Biochemist: The target is a protein from an unclassified Flavobacterium, annotated as a guanylate kinase, and this sequence may be only one domain of it. The binder is a nanobody, numbered sequentially along its chain.

Target: MTKKQSINIKATAMIRNDLYARYMGIDCRFWETDNFYVLQTEYNEKLLSKGFRKYDDIELKDKVYKNVTFSDMESAFEVRTFCKYKGFKFFVEILPHTGFCRIRPLSEAQIHFKNQEHHGYDPVYEVEESELEEIWEERKAIDGFVFDVDPLFYIKKDSSL

Starting nanobody: QVQLVESGGGLVQAGGSLRLSCTASGRGLSFYDMAWFRQAPGKEREFLATVDWEFGNTYYMDSVKGRFTISRDKGKNTVYLQMDSLKPEDTAVYYCTADRKGSPFHIYWGQGTQVTVSS

The two are predicted to dock like this:
């Protein structure tokens, strides 16, 4: 239980499903506004000296942000995290405060498990990370940005090979 | 940036149906919640329904639940609002929105499309 809580906190911090840009060697979540790009990453006091700012919003106190231009960003990519569970590919969402991984079946898994809990939503499975056979990122190019990362990156790989 | 263009509004008799469309463009649409709002003359904007772009999870306000259906077609970058059993009180300008959680309330809005329901 204690190990699970610690793992869930770190797993939540490691799971990425967004647009990311490389800035000063750091992968930051980003989005475009009318006038600039906003970089966002986990709070780190050292980033304040690099021009990152804290949010005033209490719900964002664990984040920092910086407004940048396109030319400030080295590269960018879209990333989604997937896992292998019971032999099928699932999308990995984020961990809720319950301490379990939340995963969603892709179409092949949906067909196989014959989704019986369907009430207008895709089903969500809550599983422990130890039940996931593999966990990986799939990274894709974003039009107009340099793409300089491996398109496939394993966080946890099946050791049976 | 995200741009949103609504279409499909018009005049319809009470009890009738309309389907609104919202074509979206921009980077990272798969990380947004899409929604429909409406505003009747002299009233505040009213949230109606939302759909998670990536997974299609939906949520509806009670005033439209059972009559309106929000959906999206990822291949066409389009969000729909199917409106059935329309009532005169549904008359309003309907707006499509895109909202990205974790940003400080940066919501993109379309121009709106007029829906008029006659008795």
């Amino acid at each position: 239980m204690t190990k699970k809580q610690s793992i869930n906190i770190k797993a939540t911090a490691m799971i990425r499903n967004d647009l990311y840009a490389r800035y000063m060697g750091i992968d930051c979540r980003f989005w475009e506004t009318d006038n600039f790009y906003v970089l966002q990453t986990e709070y780190n006091e050292k980033l304040l000296s690099k021009g990152f700012r804290k949010y005033d919003d209490i719900e964002l106190k664990d984040k920092v942000y910086k407004n940048v231009t396109f030319s400030d960003m080295e590269s960018a990519f879209e990333v989604r995290t997937f896992c292998k569970y019971k032999g099928f590919k699932f999308f990995v969402e984020i961990l809720p405060h319950t301490g379990f991984c939340r995963i969603r079946p892709l179409s092949e898994a949906q067909i196989h498990f014959k989704n019986q809990e369907h009430h207008g939503y895709d089903p969500v499975y809550e599983v422990e990370e130890s039940e996931l056979e593999e966990i990986w990122e799939e990274r894709k190019a974003i039009d107009g940005f340099v793409f300089d990362v491996d398109p496939l990156f394993y966080i946890k790989k099946d050791s049976s090979l | 940036q995200v741009q949103l263009v609504e279409s499909g509004g018009g005049l319809v008799q009470a009890g009738g149906s309309l389907r609104l469309s919202c074509t979206a463009s921009g980077r990272g649409l798969s990380f947004y919640d899409m929604a429909w709002f409406r505003q009747a003359p002299g009233k505040e904007r009213e949230f109606l329904a939302t759909v998670d772009w990536e997974f299609g999870n939906t949520y509806y306000m009670d005033s439209v639940k059972g009559r309106f259906t929000i959906s999206r077609d990822k291949g066409k970058n389009t969000v729909y609002l199917q409106m059935d059993s329309l009532k005169p009180e549904d008359t309003a300008v309907y707006y499509c929105t895109a909202d990205r959680k974790g940003s400080p309330f940066h919501i993109y809005w379309g121009q709106g499309t007029q829906v008029t329901v006659s008795s």

What is the site like?

Structural biologist: It is mostly strands, with some loops, and it mixes charged, aromatic and aliphatic side chains. Every structure and outcome here is computed, by comparing predicted interfaces, and none is measured. The starting nanobody has no reliable placement on the target. Each step is compared with the parent, the best design so far.

Biochemist: What does G28F do, in CDR1?

Structural biologist: Computed binding goes up sharply, and this becomes the parent. The nanobody now has a credible pose, with its Phe28 resting against the target's Leu19 and Ile142. Glycine has no side chain to offer, so the ring probably supplies an anchor by covering these hydrophobic residues.

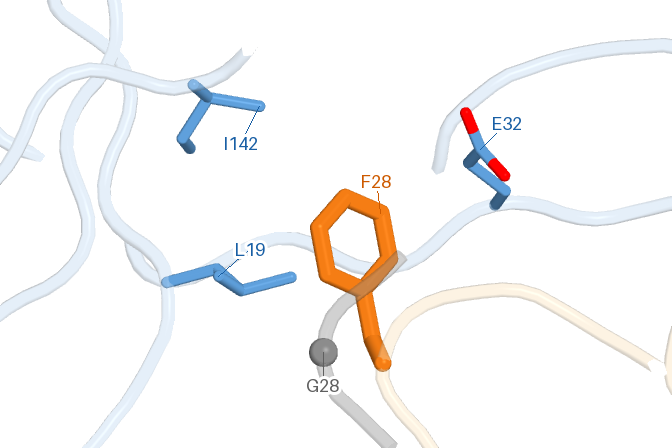
G28F near target Leu19, Glu32 and Ile142, with the old side chain gray, the new one orange and target residues blue, as in all close-ups. Only one of the repeated predictions is pictured each time, with dashes for its possible hydrogen bonds; the description keeps to bonds found in a majority of the models.

Biochemist: And N57D, in CDR2?

Structural biologist: It outperforms the parent in silico and is carried forward. The binder's Asn57 hydrogen-bonds to target Arg104, whereas Asp57 forms a salt bridge with it. That charge pairing seems to outweigh having the target's negative Glu93 close by, although the pose also shifts and may contribute.

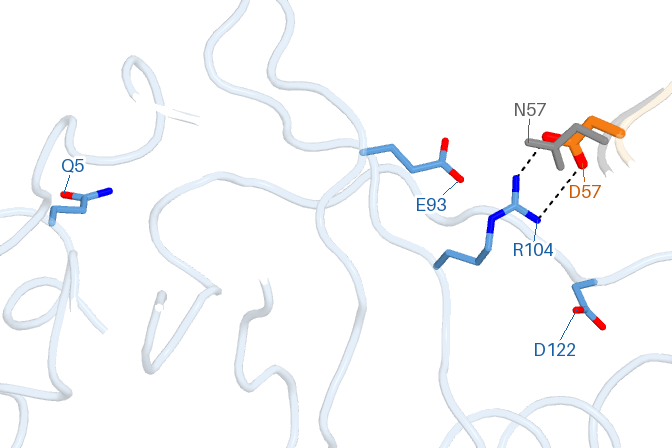
N57D with target Glu93, Arg104 and Asp122.

Biochemist: What happens with F31Q, in CDR1?

Structural biologist: Computed binding goes down steeply, so Phe31 stays. Its ring nestles among the target's Asp18, Leu19, Glu78 and Arg80, while glutamine only grazes Asn17, Asp18 and Glu78. Even charged side chains have nonpolar stems that a broad ring can lie against, and a slender amide apparently cannot fill the same space.

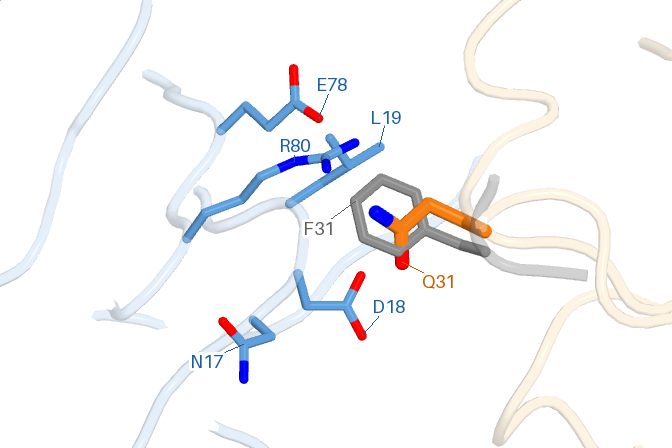
F31Q with target Asn17, Asp18, Leu19, Glu78 and Arg80.

Biochemist: How does R100L fare, in CDR3?

Structural biologist: It underperforms badly in silico and is dropped. The binder's Arg100 makes a salt bridge to target Asp18, hydrogen-bonds to the backbone of target Phe30 and leans on Trp31, despite the positive Arg29 nearby. With leucine, the prediction no longer settles on a trustworthy pose. Arginine's reach, charge and hydrogen bonding likely help position the whole binder.

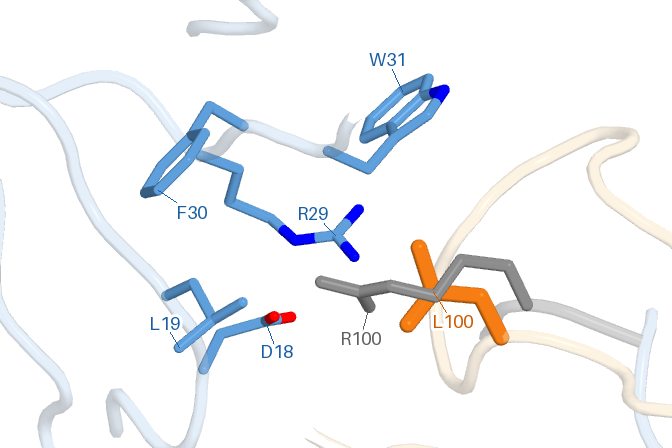
R100L with target Asp18, Arg29, Phe30 and Trp31.

Biochemist: What about E54D, in CDR2?

Structural biologist: Computed binding is essentially unchanged, and the parent keeps Glu54. Both acids form a salt bridge with target Arg80. The pose moves, perhaps accommodating the shorter aspartate, so side-chain length seems negotiable here.

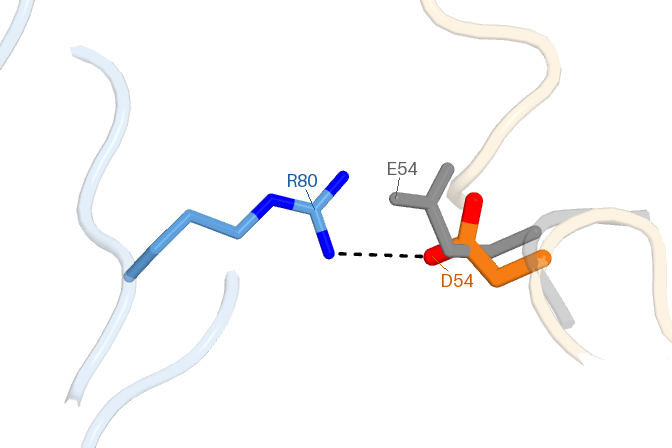
E54D with target Arg80.

Biochemist: And E54S, at the same position?

Structural biologist: That one underperforms in silico and is set aside. The salt bridge to target Arg80 disappears, and the small, neutral serine hardly reaches the arginine. Taken with the aspartate result, this suggests that the position needs a negative charge within range of Arg80.

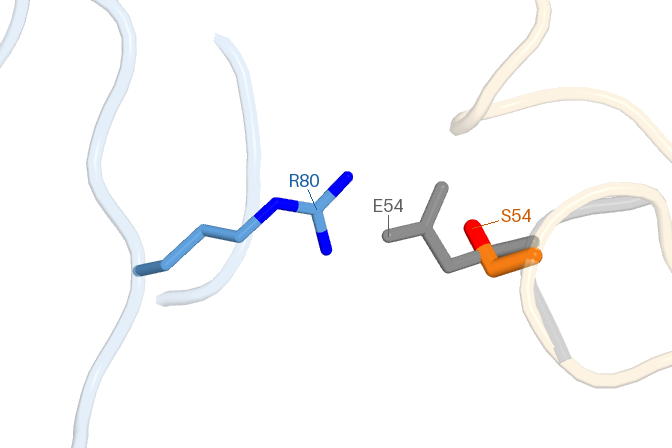
E54S with target Arg80.

Biochemist: What comes of F55I, next door in CDR2?

Structural biologist: Computed binding goes down, so the parent stands. The binder's Phe55 lies against the target's Phe91 and Arg104, but isoleucine retains only Arg104. Being hydrophobic is apparently insufficient: a flat ring can meet both an aromatic neighbour and an arginine, where a shorter, branched side chain falls short.

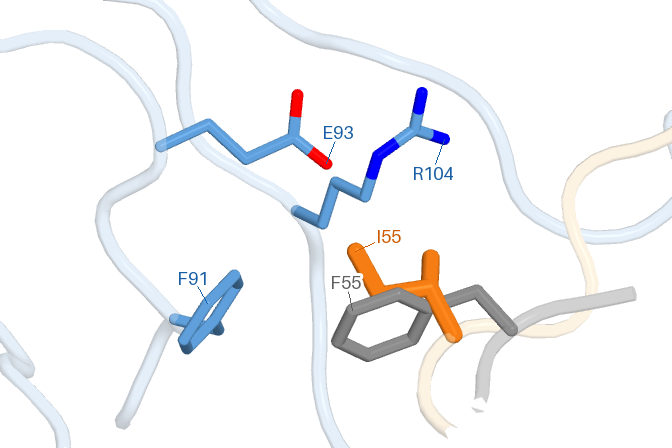
F55I with target Phe91, Glu93 and Arg104.

Biochemist: Back in CDR1, what does F28N do?

Structural biologist: It underperforms the parent in silico, and Phe28 is retained. Asparagine gives up the contacts with target Leu19 and Ile142 and merely brushes Glu78. The binder's Phe31 picks up a contact with target Asn17, without making up the difference. This supports the idea that position 28 helps by covering the hydrophobic patch.

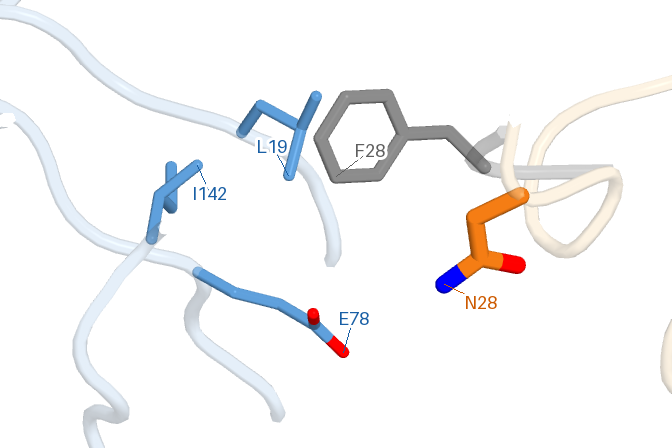
F28N with target Leu19, Glu78 and Ile142.

Biochemist: And K101T, in CDR3?

Structural biologist: Computed binding goes down by a large margin, so Lys101 remains. Lysine and threonine both hydrogen-bond to target Arg29 through their backbone, and the binder's Arg100 even gains a contact with target Leu19. The contacts don't explain this loss. A branched threonine might disturb the loop's preferred shape, but that is conjecture.

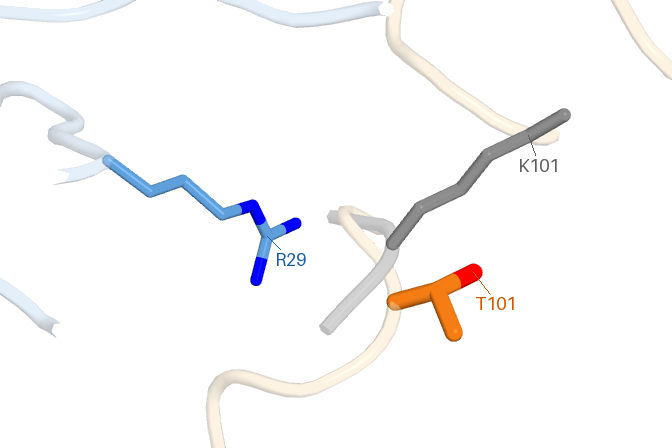
K101T with target Arg29.

Biochemist: How about S30L, in CDR1?

Structural biologist: The mutant underperforms in silico and is not kept. The binder's Ser30 hydrogen-bonds to target Arg80, while leucine just presses against it. The neighbouring binder residue Phe31 also loses its own contact with Arg80. The cost could come from the missing hydroxyl, from extra bulk crowding the ring, or from both.

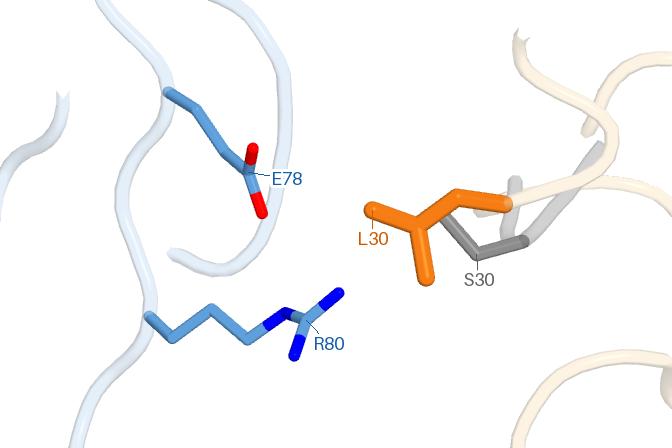
S30L with target Glu78 and Arg80.

Biochemist: What does P104W do, in CDR3?

Structural biologist: Computed binding holds about level, so the parent is unchanged. The binder's Pro104 touches the target's Tyr55 and Leu60, and tryptophan touches only Leu60. The position seems to tolerate a much larger side chain without profiting from it.

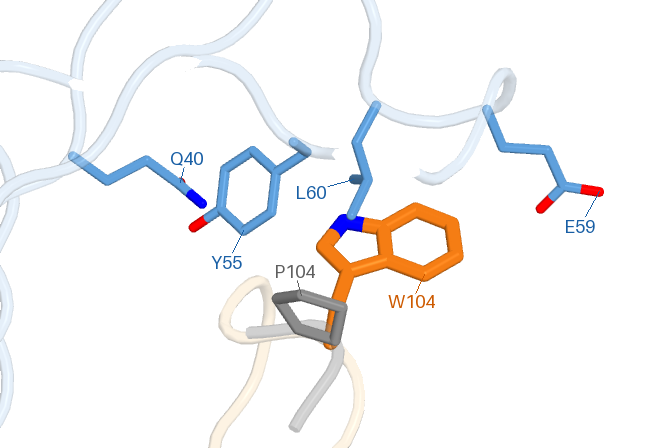
P104W with target Tyr55, Glu59 and Leu60.

Biochemist: And Y108W, further along that loop?

Structural biologist: It performs much like the parent in silico, and Tyr108 stays. Tyrosine only skims the target's Glu32 and Thr33, whereas tryptophan sits against Thr33 and Asp34. Closer contact brings no clear reward, possibly because this polar loop offers little hydrophobic surface to bury.

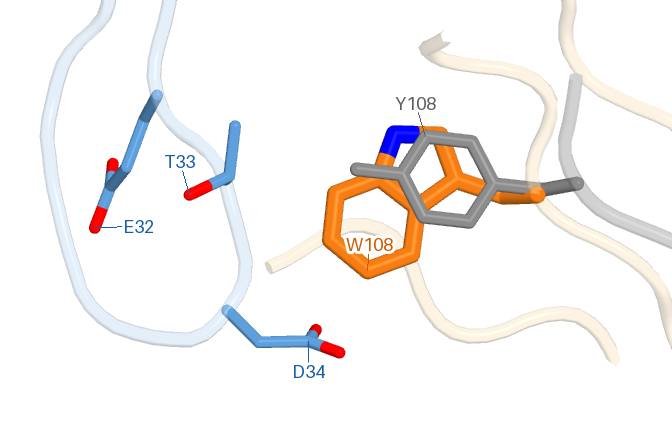
Y108W with target Glu32, Thr33 and Asp34.

Biochemist: Returning to CDR2, what about F55E?

Structural biologist: Computed binding goes down, and Phe55 is kept. Glutamate stays against target Arg104 and adds a salt bridge to it, but loses Phe91 and brings its charge near the target's Glu93. Repulsion may play a part. Still, isoleucine also loses Phe91 and also does worse, so the aromatic contact is the likelier common thread.

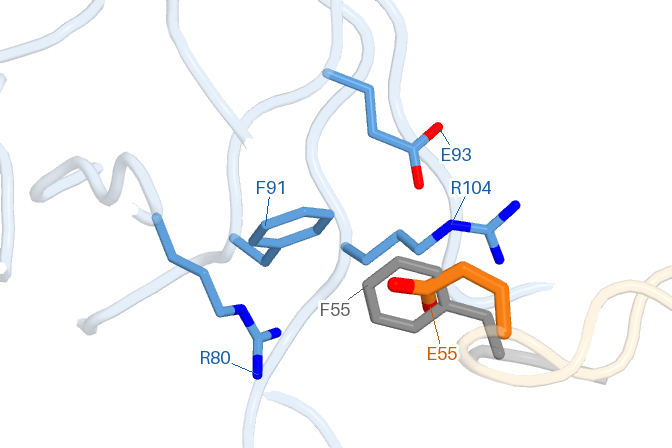
F55E with target Arg80, Phe91, Glu93 and Arg104.

Biochemist: What is the effect of S103D, in CDR3?

Structural biologist: It outperforms the parent in silico and takes its place. The binder's Ser103 already touches target Trp31, and Asp103 keeps that contact while adding a hydrogen bond. A carboxylate is a good acceptor for the indole NH, which plausibly explains the gain. Meanwhile the binder's Ser30 loses its hydrogen bond to target Arg80, so that bond appears dispensable, at least in this design.

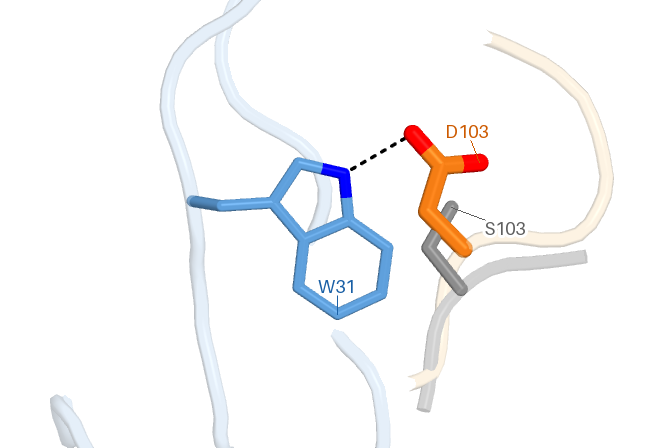
S103D with target Trp31.

Biochemist: And D57Y, in CDR2?

Structural biologist: Computed binding goes down, so Asp57 stays. Tyrosine trades the salt bridge with target Arg104 for contacts with Arg104, Pro105 and Asp122, plus a hydrogen bond to the Pro105 backbone. The pose shifts too. The binder's Ser30 gains hydrogen bonding to target Arg80, and its Phe31 reaches target Asn17.

However, binder Glu54 loses its salt bridge to Arg80, binder Phe55 comes away from Arg104, and binder Gly102 loses its backbone hydrogen bond to target Gln40. The new contacts seem not to repay the lost charge pairs and the wider disturbance.

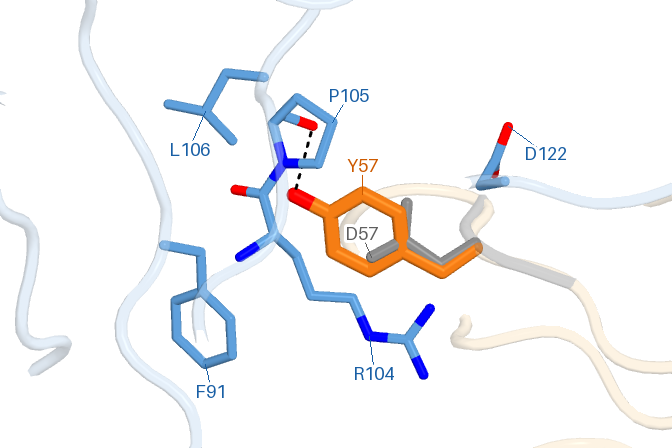
D57Y, with the old binder overlaid on the new pose, near target Phe91, Arg104, Pro105, Leu106 and Asp122.

Biochemist: Which design comes out best overall?

Structural biologist: The one carrying G28F, N57D and S103D. It far outperforms the starting nanobody in silico, and its interface is predicted with confidence.

Final nanobody: QVQLVESGGGLVQAGGSLRLSCTASGRFLSFYDMAWFRQAPGKEREFLATVDWEFGDTYYMDSVKGRFTISRDKGKNTVYLQMDSLKPEDTAVYYCTADRKGDPFHIYWGQGTQVTVSS

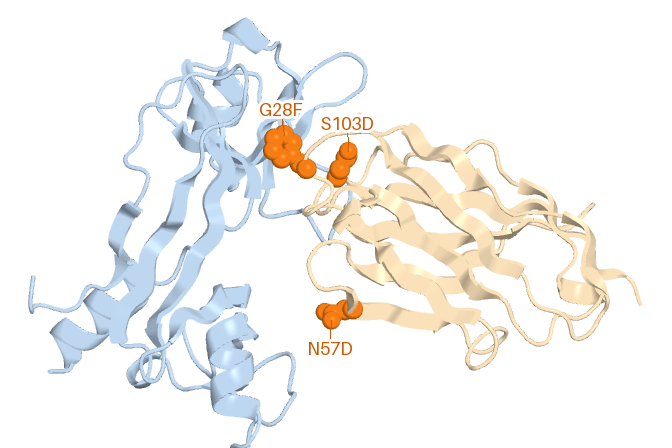
The whole final complex, with the target pale blue, the binder pale orange and side chains that differ from the start as orange spheres.

Biochemist: So what does this target want from a binder?

Structural biologist: The predictions favor aromatic rings at binder positions 28, 31 and 55. Phe28 covers target Leu19 and Ile142, Phe31 fits among Asp18, Leu19, Glu78 and Arg80, and Phe55 meets Phe91 and Arg104. They also favor acids facing the target's arginines: glutamate or aspartate at binder position 54 for Arg80, and aspartate at 57 for Arg104.

In CDR3, they favor Arg100 for target Asp18, Phe30 and Trp31, Asp103 as a hydrogen-bond partner for Trp31, and Lys101 for reasons that remain unclear. The binder's Pro104 and Phe105 add contacts around target Tyr55, while backbone hydrogen bonds link binder Gly102 to target Gln40 and framework Gln1 to target Glu32. Of these supporting positions, only 104 is varied, so the importance of the others is untested.

The predictions argue against replacing the three key rings with smaller or polar side chains, even for a new salt bridge, and against giving up the established charge pairs. Leucine at binder position 30 is also disfavored, and tryptophan at 104 or 108 adds bulk with no expected gain in binding.